Client: The target is the HPr family phosphocarrier protein from Clostridia: MMKMRVKLSSPEDIRKFVEIASRYKQDMELMLGRYVVDAKSILGILSLDLSKPLDLVVSDYVDGLESDMSSFLAA

The starting minibinder is: SIRLKKRLEFPGGIVIEEWYDDDSGRYFFFVKREDTDEIIGNGLLTDEELAELKDFLDSIPYSDDPDKAIKEKIEEIRRRRAQ

Folding the sequences together gives this model.
Amino acid sequence: MMKMRVKLSSPEDIRKFVEIASRYKQDMELMLGRYVVDAKSILGILSLDLSKPLDLVVSDYVDGLESDMSSFLAA
Amino acid sequence: SIRLKKRLEFPGGIVIEEWYDDDSGRYFFFVKREDTDEIIGNGLLTDEELAELKDFLDSIPYSDDPDKAIKEKIEEIRRRRAQ
Repeated sequence: MMKMRVKLSSPEDIRKFVEIASRYKQDMELMLGRYVVDAKSILGILSLDLSKPLDLVVSDYVDGLESDMSSFLAA
Repeated sequence: SIRLKKRLEFPGGIVIEEWYDDDSGRYFFFVKREDTDEIIGNGLLTDEELAELKDFLDSIPYSDDPDKAIKEKIEEIRRRRAQ
């Protein structure tokens, strides 16, 4: 299980994020407070308040995922 | 598959981007700061709701705290959608 904070600032960020996430078989979720959505679902992500950083939670360790997501990482 | 439909500029450096998601058949929007591209708010709206938001944004320069006012307006519209 791994967790990282991400900021998705545009529809282009969302598209690229989902494209990267979809390369992997592991279940991935984006979380904001009580809201949880499938990180591989563009419509799910659009339901979140994107003005705020989100938590990406992955069911298992994925080698290279943090590097792939580096442009989205938030503090 | 998502497609940009409109990008409109408003007073005070505010932009609405209207997007369409082919898979769901739903429109969605971002309200952003033009200079920083920072998202102020986002959501799913009908054409009528988006028109209401656009009218509100034309009036926003009169607010003491425009970011808060924009976020509250979006939340108001979201609540009405549940009805």

Consultant: All structures and binding outcomes here are computed predictions, not measurements.

Client: The first trial changes the binder's phenylalanine 30 to tyrosine, on strand 3. What happens?

Consultant: Computed binding goes down sharply. Phe30 lies against the target's Pro11 and Leu50, whereas the variant cannot be placed reliably. Tyrosine adds only a hydroxyl, so these nonpolar surroundings may be a poor home for a polar group.

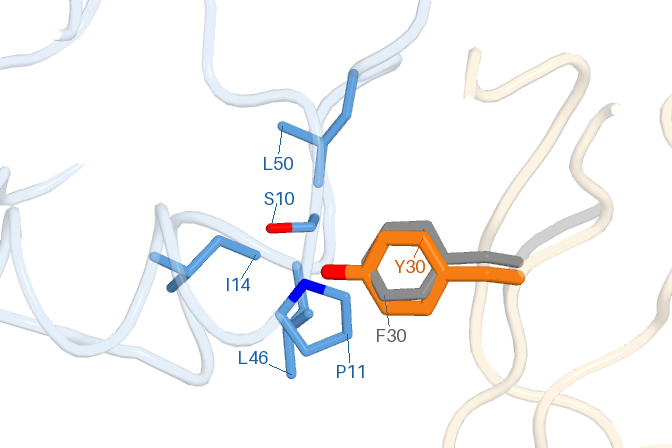
Phenylalanine 30 to tyrosine, with the old side chain gray, the new one orange, and target residues including Pro11 and Leu50 blue. Here and below, any dashes link polar atoms that lie close in one sampled model; the discussion ignores those that don't recur across predictions.

Client: What about tryptophan 19 to leucine, aspartate 21 to threonine and isoleucine 40 to glutamine?

Consultant: That is predicted to be strongly deleterious. On strand 2 of the parent sequence, Trp19 covers the target's Pro11 and Glu12, while Asp21 and Ile40 only graze the target. The variant has no dependable pose. Losing the broad indole ring is a plausible cause, though it isn't isolated.

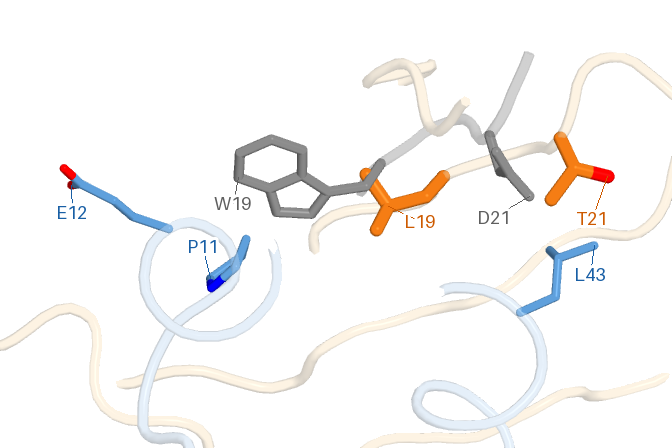
Tryptophan 19 to leucine and aspartate 21 to threonine, near target Pro11, Glu12 and Leu43.

Client: And isoleucine 2 to valine, isoleucine 39 to lysine and isoleucine 40 to valine?

Consultant: The modelled interaction gets much weaker. The binder's Ile2, on strand 1, meets target Pro11, and its loop residue Ile39 rests on target Ser9, Leu50 and Ser51. Shortening one and charging the other could erode that packing, but the new arrangement is uncertain.

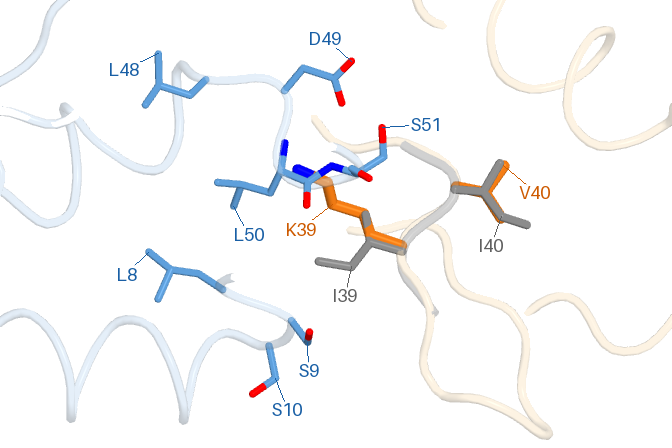
Isoleucine 39 to lysine and isoleucine 40 to valine, overlaid on the parent pose by target Ser9, Leu50 and Ser51.

Client: How about aspartate 21 to arginine, aspartate 37 to leucine and asparagine 42 to isoleucine?

Consultant: This variant is far inferior by the score. Asn42, on binder strand 4, hydrogen-bonds to the target backbone at Leu46, Leu48 and Leu50, which an isoleucine side chain cannot do. The two aspartates make only marginal contact, although replacing them also alters the charge. Without a trustworthy pose, the cause stays open.

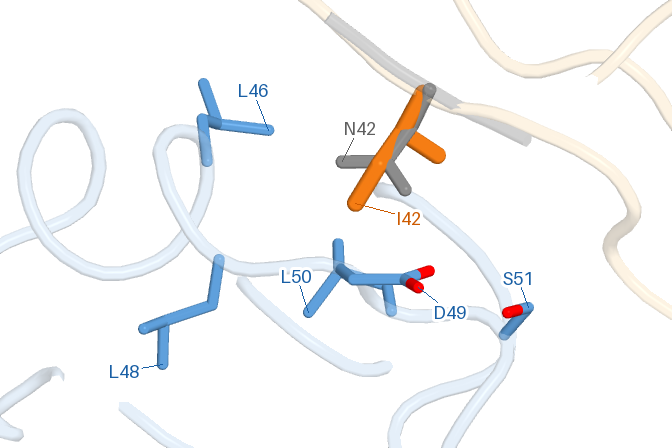
Asparagine 42 to isoleucine, overlaid on the parent pose by target Leu46, Leu48 and Leu50.

Client: What does asparagine 42 to glycine do alone?

Consultant: It is predicted to bind far more weakly, with no settled placement. Glycine removes both the amide's hydrogen bonds and the packing against target Leu50. Its flexibility may also loosen the strand.

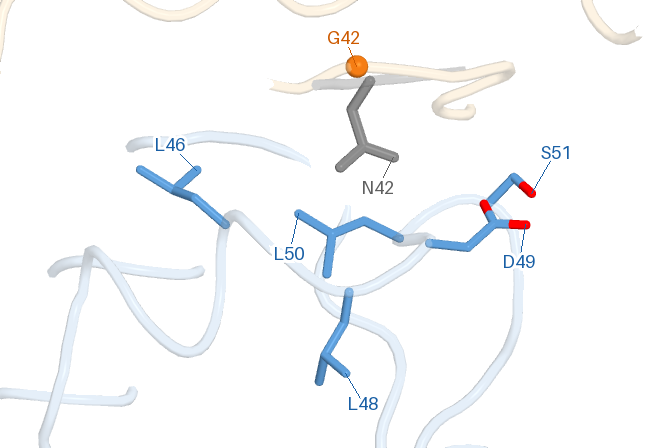
Asparagine 42 to glycine, superimposed on the parent pose near target Leu46, Leu48 and Leu50.

Client: On strand 3, what about phenylalanine 28 to leucine with phenylalanine 30 to isoleucine?

Consultant: Computed binding goes down. In the parent sequence, Phe28 meets target Leu46, and Phe30 meets target Pro11 and Leu50. Both replacements remain hydrophobic, yet no reliable pose emerges, suggesting that the size or flatness of at least one ring matters.

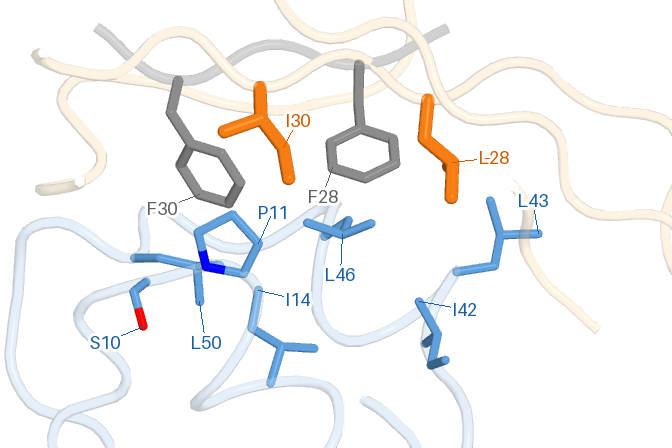
Phenylalanine 28 to leucine and phenylalanine 30 to isoleucine, facing target Pro11, Leu46 and Leu50.

Client: And isoleucine 39 to threonine, in the loop?

Consultant: This is predicted to be neutral. Packing against target Ser9, Leu50 and Ser51 gives way to a hydrogen bond with the Ser9 backbone, and binder Phe30 picks up target Ser10. The gains seem to offset the losses, and the parent sequence stays unchanged.

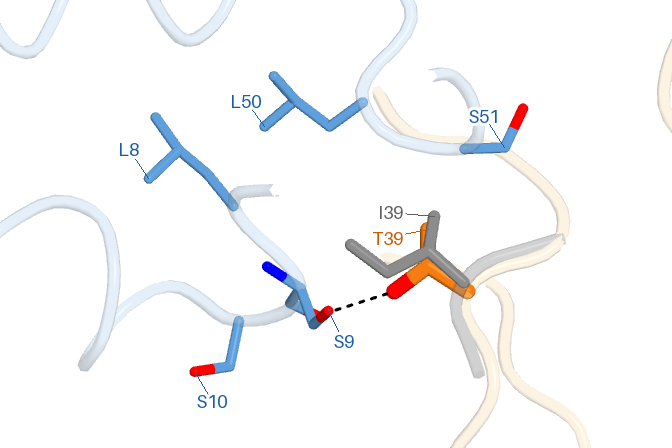
Isoleucine 39 to threonine, beside target Ser9, Ser10, Leu50 and Ser51.

Client: The next trial combines phenylalanine 28 to leucine, isoleucine 40 to leucine and asparagine 42 to tyrosine.

Consultant: Computed binding is about the same, so none is kept. Binder Leu28 still reaches target Leu46, while Leu40 has no lasting contact. Tyr42 lies against target Leu46 and Leu50 and hydrogen-bonds to the Leu48 backbone, perhaps covering part of asparagine's role.

The binder also shifts, bringing its Ile2, Phe30 and Lys32 against target Arg15, Ile14 and Pro11, respectively. In exchange, Phe30 and Ile39 leave target Leu50, and Ile39 leaves target Ser51.

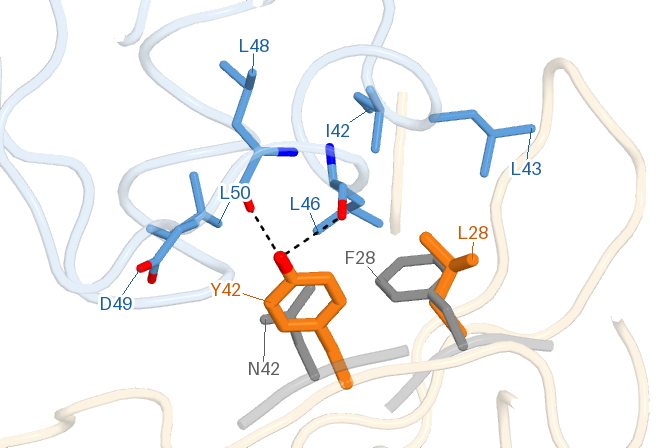
Asparagine 42 to tyrosine and phenylalanine 28 to leucine near target Leu46, Leu48 and Leu50, with the old binder overlaid on the new pose.

Client: What about isoleucine 40 to serine with asparagine 42 to phenylalanine?

Consultant: The pair is predicted to be highly deleterious, leaving no credible pose. Unlike asparagine or tyrosine, phenylalanine offers the target backbone no side-chain hydrogen bond. Binder Ile40 only brushes target Ser51, but serine may support the strand less well, so either replacement could be responsible.

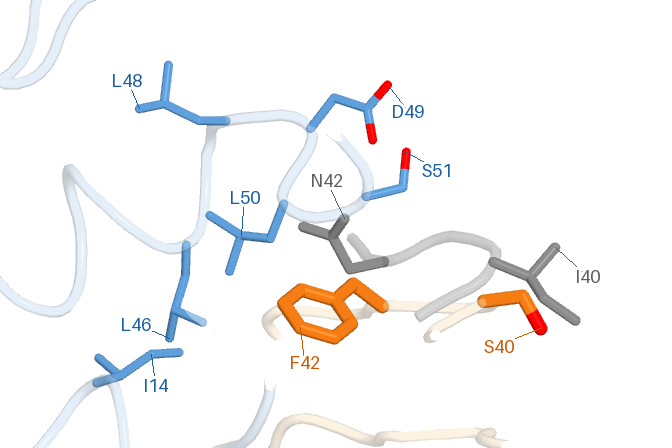
Asparagine 42 to phenylalanine and isoleucine 40 to serine, near target Leu46, Leu48 and Ser51.

Client: And glutamate 17 to lysine, isoleucine 39 to tyrosine and isoleucine 40 to proline?

Consultant: The modelled interaction gets weaker, and its geometry is uncertain. Glu17, on binder strand 2, has no stable contact to lose. Tyrosine may fit poorly where Ile39 meets target Ser9 and Leu50, and proline, lacking a backbone NH, could disturb strand 4.

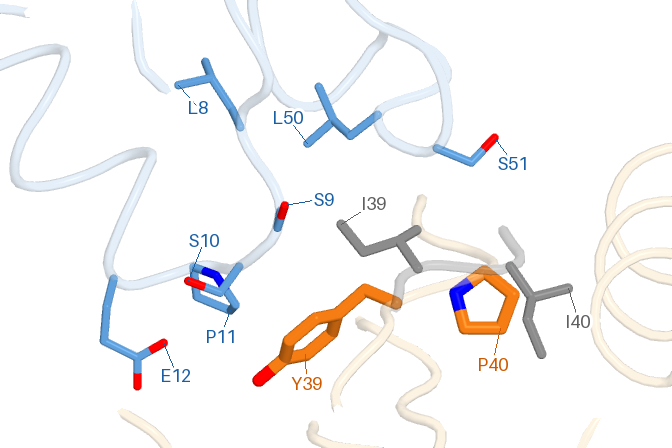
Isoleucine 39 to tyrosine and isoleucine 40 to proline, near target Ser9, Leu50 and Ser51.

Client: How do isoleucine 2 to tyrosine, serine 24 to threonine and aspartate 37 to tyrosine fare?

Consultant: They are inferior by the score. Beforehand, binder Ile2 touches target Pro11, while in the loops Ser24 meets target Leu43 and Asp37 skims target Ser9. Every replacement adds bulk, so crowding is possible, but there is no firm pose to confirm it.

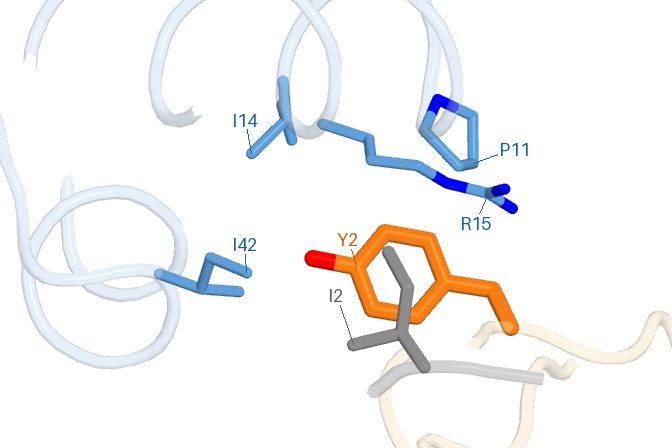
Isoleucine 2 to tyrosine, near target Pro11, Ile14, Arg15 and Ile42.

Client: What about asparagine 42 to arginine by itself?

Consultant: Computed binding falls steeply, and the binder's placement becomes unreliable. Arginine can donate hydrogen bonds, but it is charged and probably too long for the spot where asparagine reaches the backbone of target Leu46, Leu48 and Leu50.

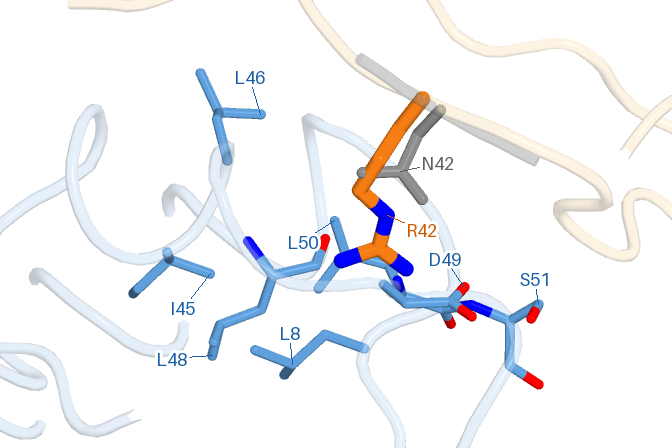
Asparagine 42 to arginine, overlaid on the parent pose by target Leu46, Leu48 and Leu50.

Client: And leucine 44 to glutamate, in a loop?

Consultant: That is predicted to be beneficial, and Glu44 enters the parent sequence. Neither side chain holds a steady contact with the target. Elsewhere, binder Phe28 gains target Leu43, and Asn42 loses its hydrogen bond to target Leu46. The effect looks indirect, and these contacts don't clearly explain it.

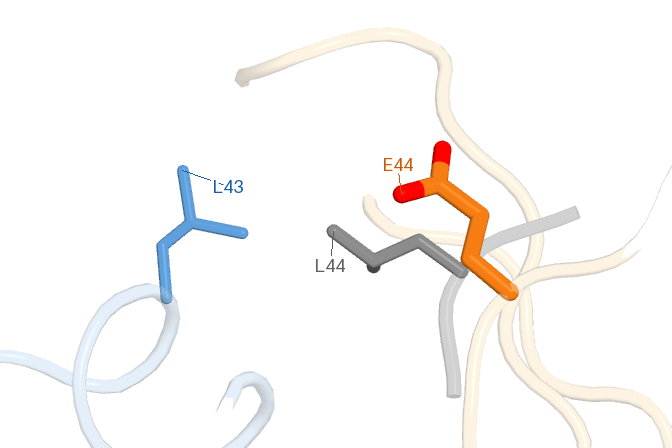
Leucine 44 to glutamate, shown with target Leu43.

Client: From there, what about isoleucine 2 to leucine, lysine 32 to leucine and asparagine 42 to alanine?

Consultant: The variant is predicted to bind more tightly, and all three carry forward. Binder Ile2 touches target Pro11 and Leu46 and makes a backbone hydrogen bond to Arg15; Leu2 instead lies against target Arg15 and Ile42. On strand 3, Lys32 hardly reaches target Ser9, whereas Leu32 sits on target Pro11. Ala42 gives up the hydrogen bonds to target Leu48 and Leu50 and nestles against Leu46.

The pose shifts too: binder Asp21 and Phe28 gain target Ile42, Phe30 gains target Ile14, and Trp19 loses target Glu12. Broader nonpolar packing may outweigh the lost hydrogen bonds, though no single replacement can take the credit.

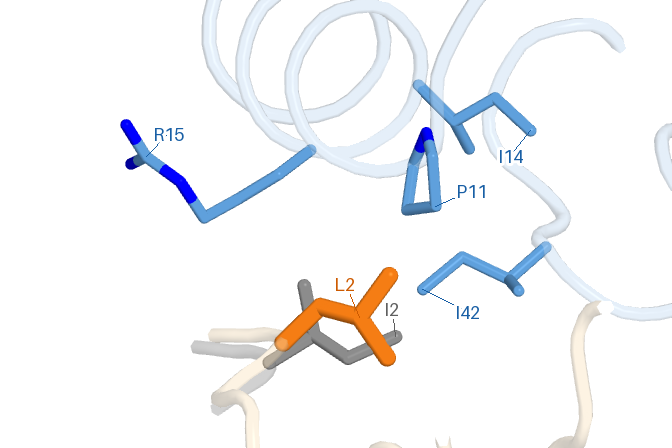
Isoleucine 2 to leucine near target Pro11, Arg15 and Ile42, with the old binder overlaid on the new pose.

Client: What comes of valine 15 to alanine with aspartate 37 to asparagine?

Consultant: Computed binding goes up, so both are kept. Binder position 15, on strand 2, makes no persistent contact either way, and position 37 just skims target Ser9, Ser10 and Pro11 before and after. Removing a charge at the rim might help, but the contacts show no cause.

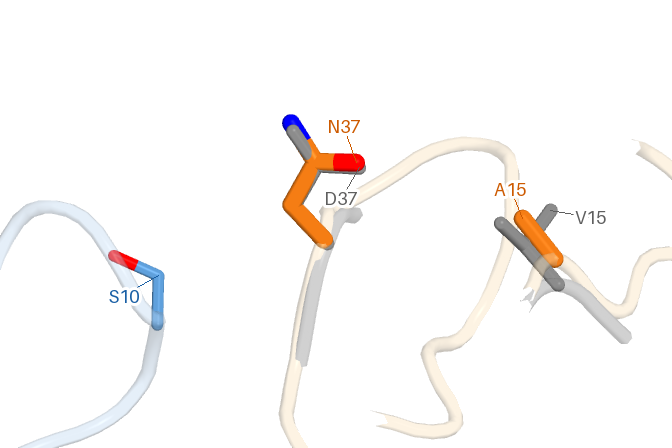
Aspartate 37 to asparagine and valine 15 to alanine, shown with target Ser10.

Client: And isoleucine 16 to leucine, aspartate 58 to lysine, aspartate 67 to proline and glutamate 75 to alanine?

Consultant: This set is superior by the score and joins the parent sequence. Position 16 is on strand 2, 58 on helix 1, and 67 and 75 on helix 2. None engages the target consistently, before or after. Shedding three acidic side chains could act through overall charge or the fold, but that is conjecture.

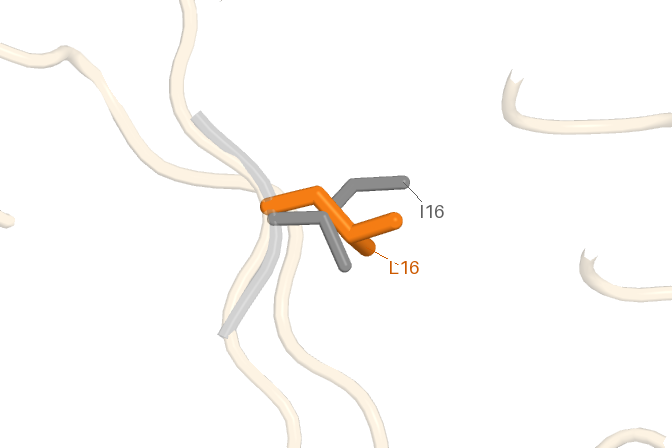
Isoleucine 16 to leucine, with no target residue close enough to draw.

Client: What about tryptophan 19 to leucine with phenylalanine 30 to alanine?

Consultant: The modelled interaction gets far weaker. Binder Trp19 spans target Pro11 and Arg15, but Leu19 keeps only Pro11. Phe30 reaches target Pro11, Ile14 and Leu46, while Ala30 scarcely meets Pro11. Binder Leu2 also loses target Arg15, and Asp21 and Phe28 lose target Ile42. The two rings together appear to fill the interface and seat their neighbours.

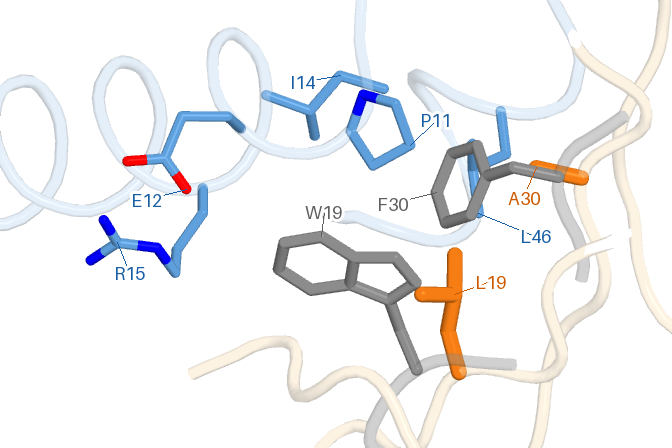
Phenylalanine 30 to alanine and tryptophan 19 to leucine, facing target Pro11, Ile14, Arg15 and Leu46.

Client: And isoleucine 74 to valine, on helix 2?

Consultant: It is predicted to be deleterious. Neither residue has a sustained target contact, so the interface offers no explanation. Losing one carbon might loosen the binder's own packing.

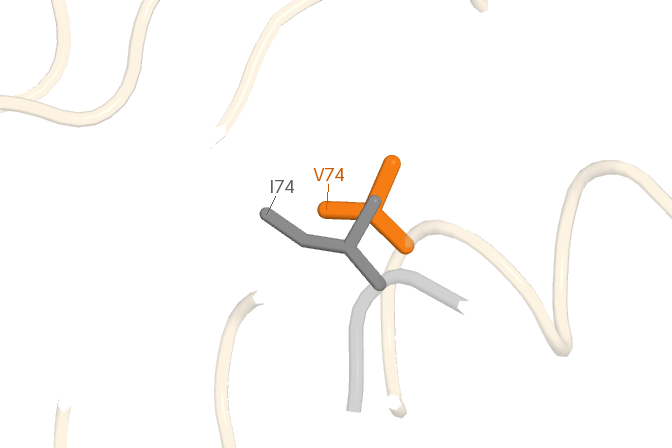
Isoleucine 74 to valine, with no target residue near enough to show.

Client: What does asparagine 37 to tyrosine do?

Consultant: Computed binding goes down a long way. Both side chains only graze target Ser9, Ser10 and Pro11, so the contacts don't account for the drop. A bulky ring may suit this binder loop poorly.

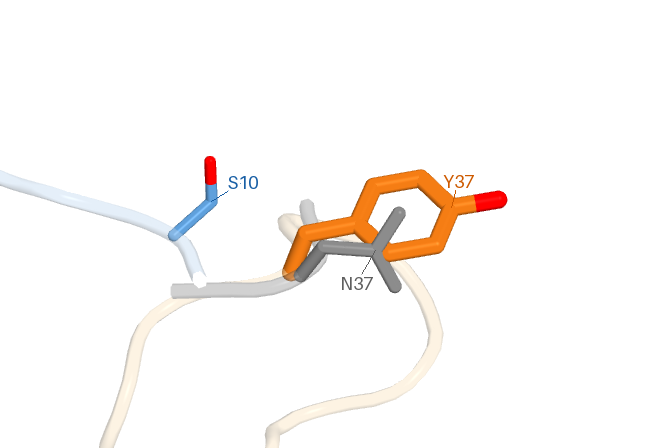
Asparagine 37 to tyrosine, shown with target Ser10.

Client: Which design is best overall?

Consultant: The one carrying Leu2, Ala15, Leu16, Leu32, Asn37, Ala42, Glu44, Lys58, Pro67 and Ala75. It is far superior to the start by the score, and its interface is confidently predicted.

Its sequence is: SLRLKKRLEFPGGIALEEWYDDDSGRYFFFVLREDTNEIIGAGELTDEELAELKDFLKSIPYSDDPPKAIKEKIAEIRRRRAQ

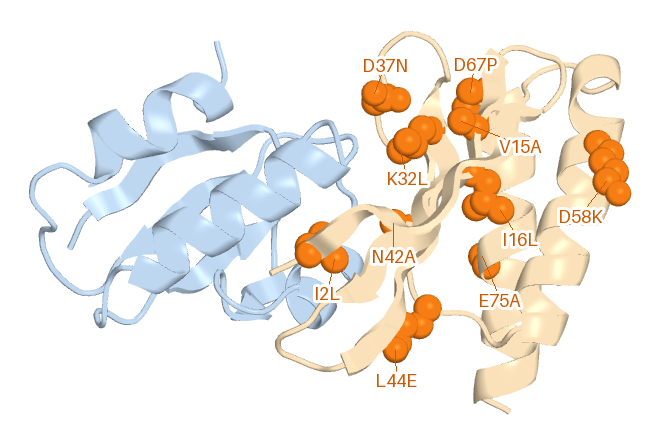
The whole final complex, with the target pale blue, the binder pale orange and side chains that differ from the start as orange spheres.

Client: So what does this target want from a binder?

Consultant: The predictions favor a hydrophobic sheet face covering the target's Pro11, Ile14, Ile42, Leu43 and Leu46. On the binder, that means aromatic Trp19 and Phe30 around target Pro11, and Phe28 across target Ile42, Leu43 and Leu46, although leucine at 28 is tolerated in one combination.

Around them, binder Leu2, Leu32 and a small Ala42 are favored as a set, with Asp21 resting on target Ile42. Binder Ile39 lies along target Ser9, Ser10, Pro11 and Ile14 and forms a backbone-to-backbone hydrogen bond with Ser9; threonine there is neutral in the starting design. Positions without direct contact count as well, with glutamate preferred over leucine at 44 and isoleucine over valine at 74.

The predictions disfavor shrinking the rings at 19 and 30 together, tyrosine at 30 or 37, and glycine or arginine at 42.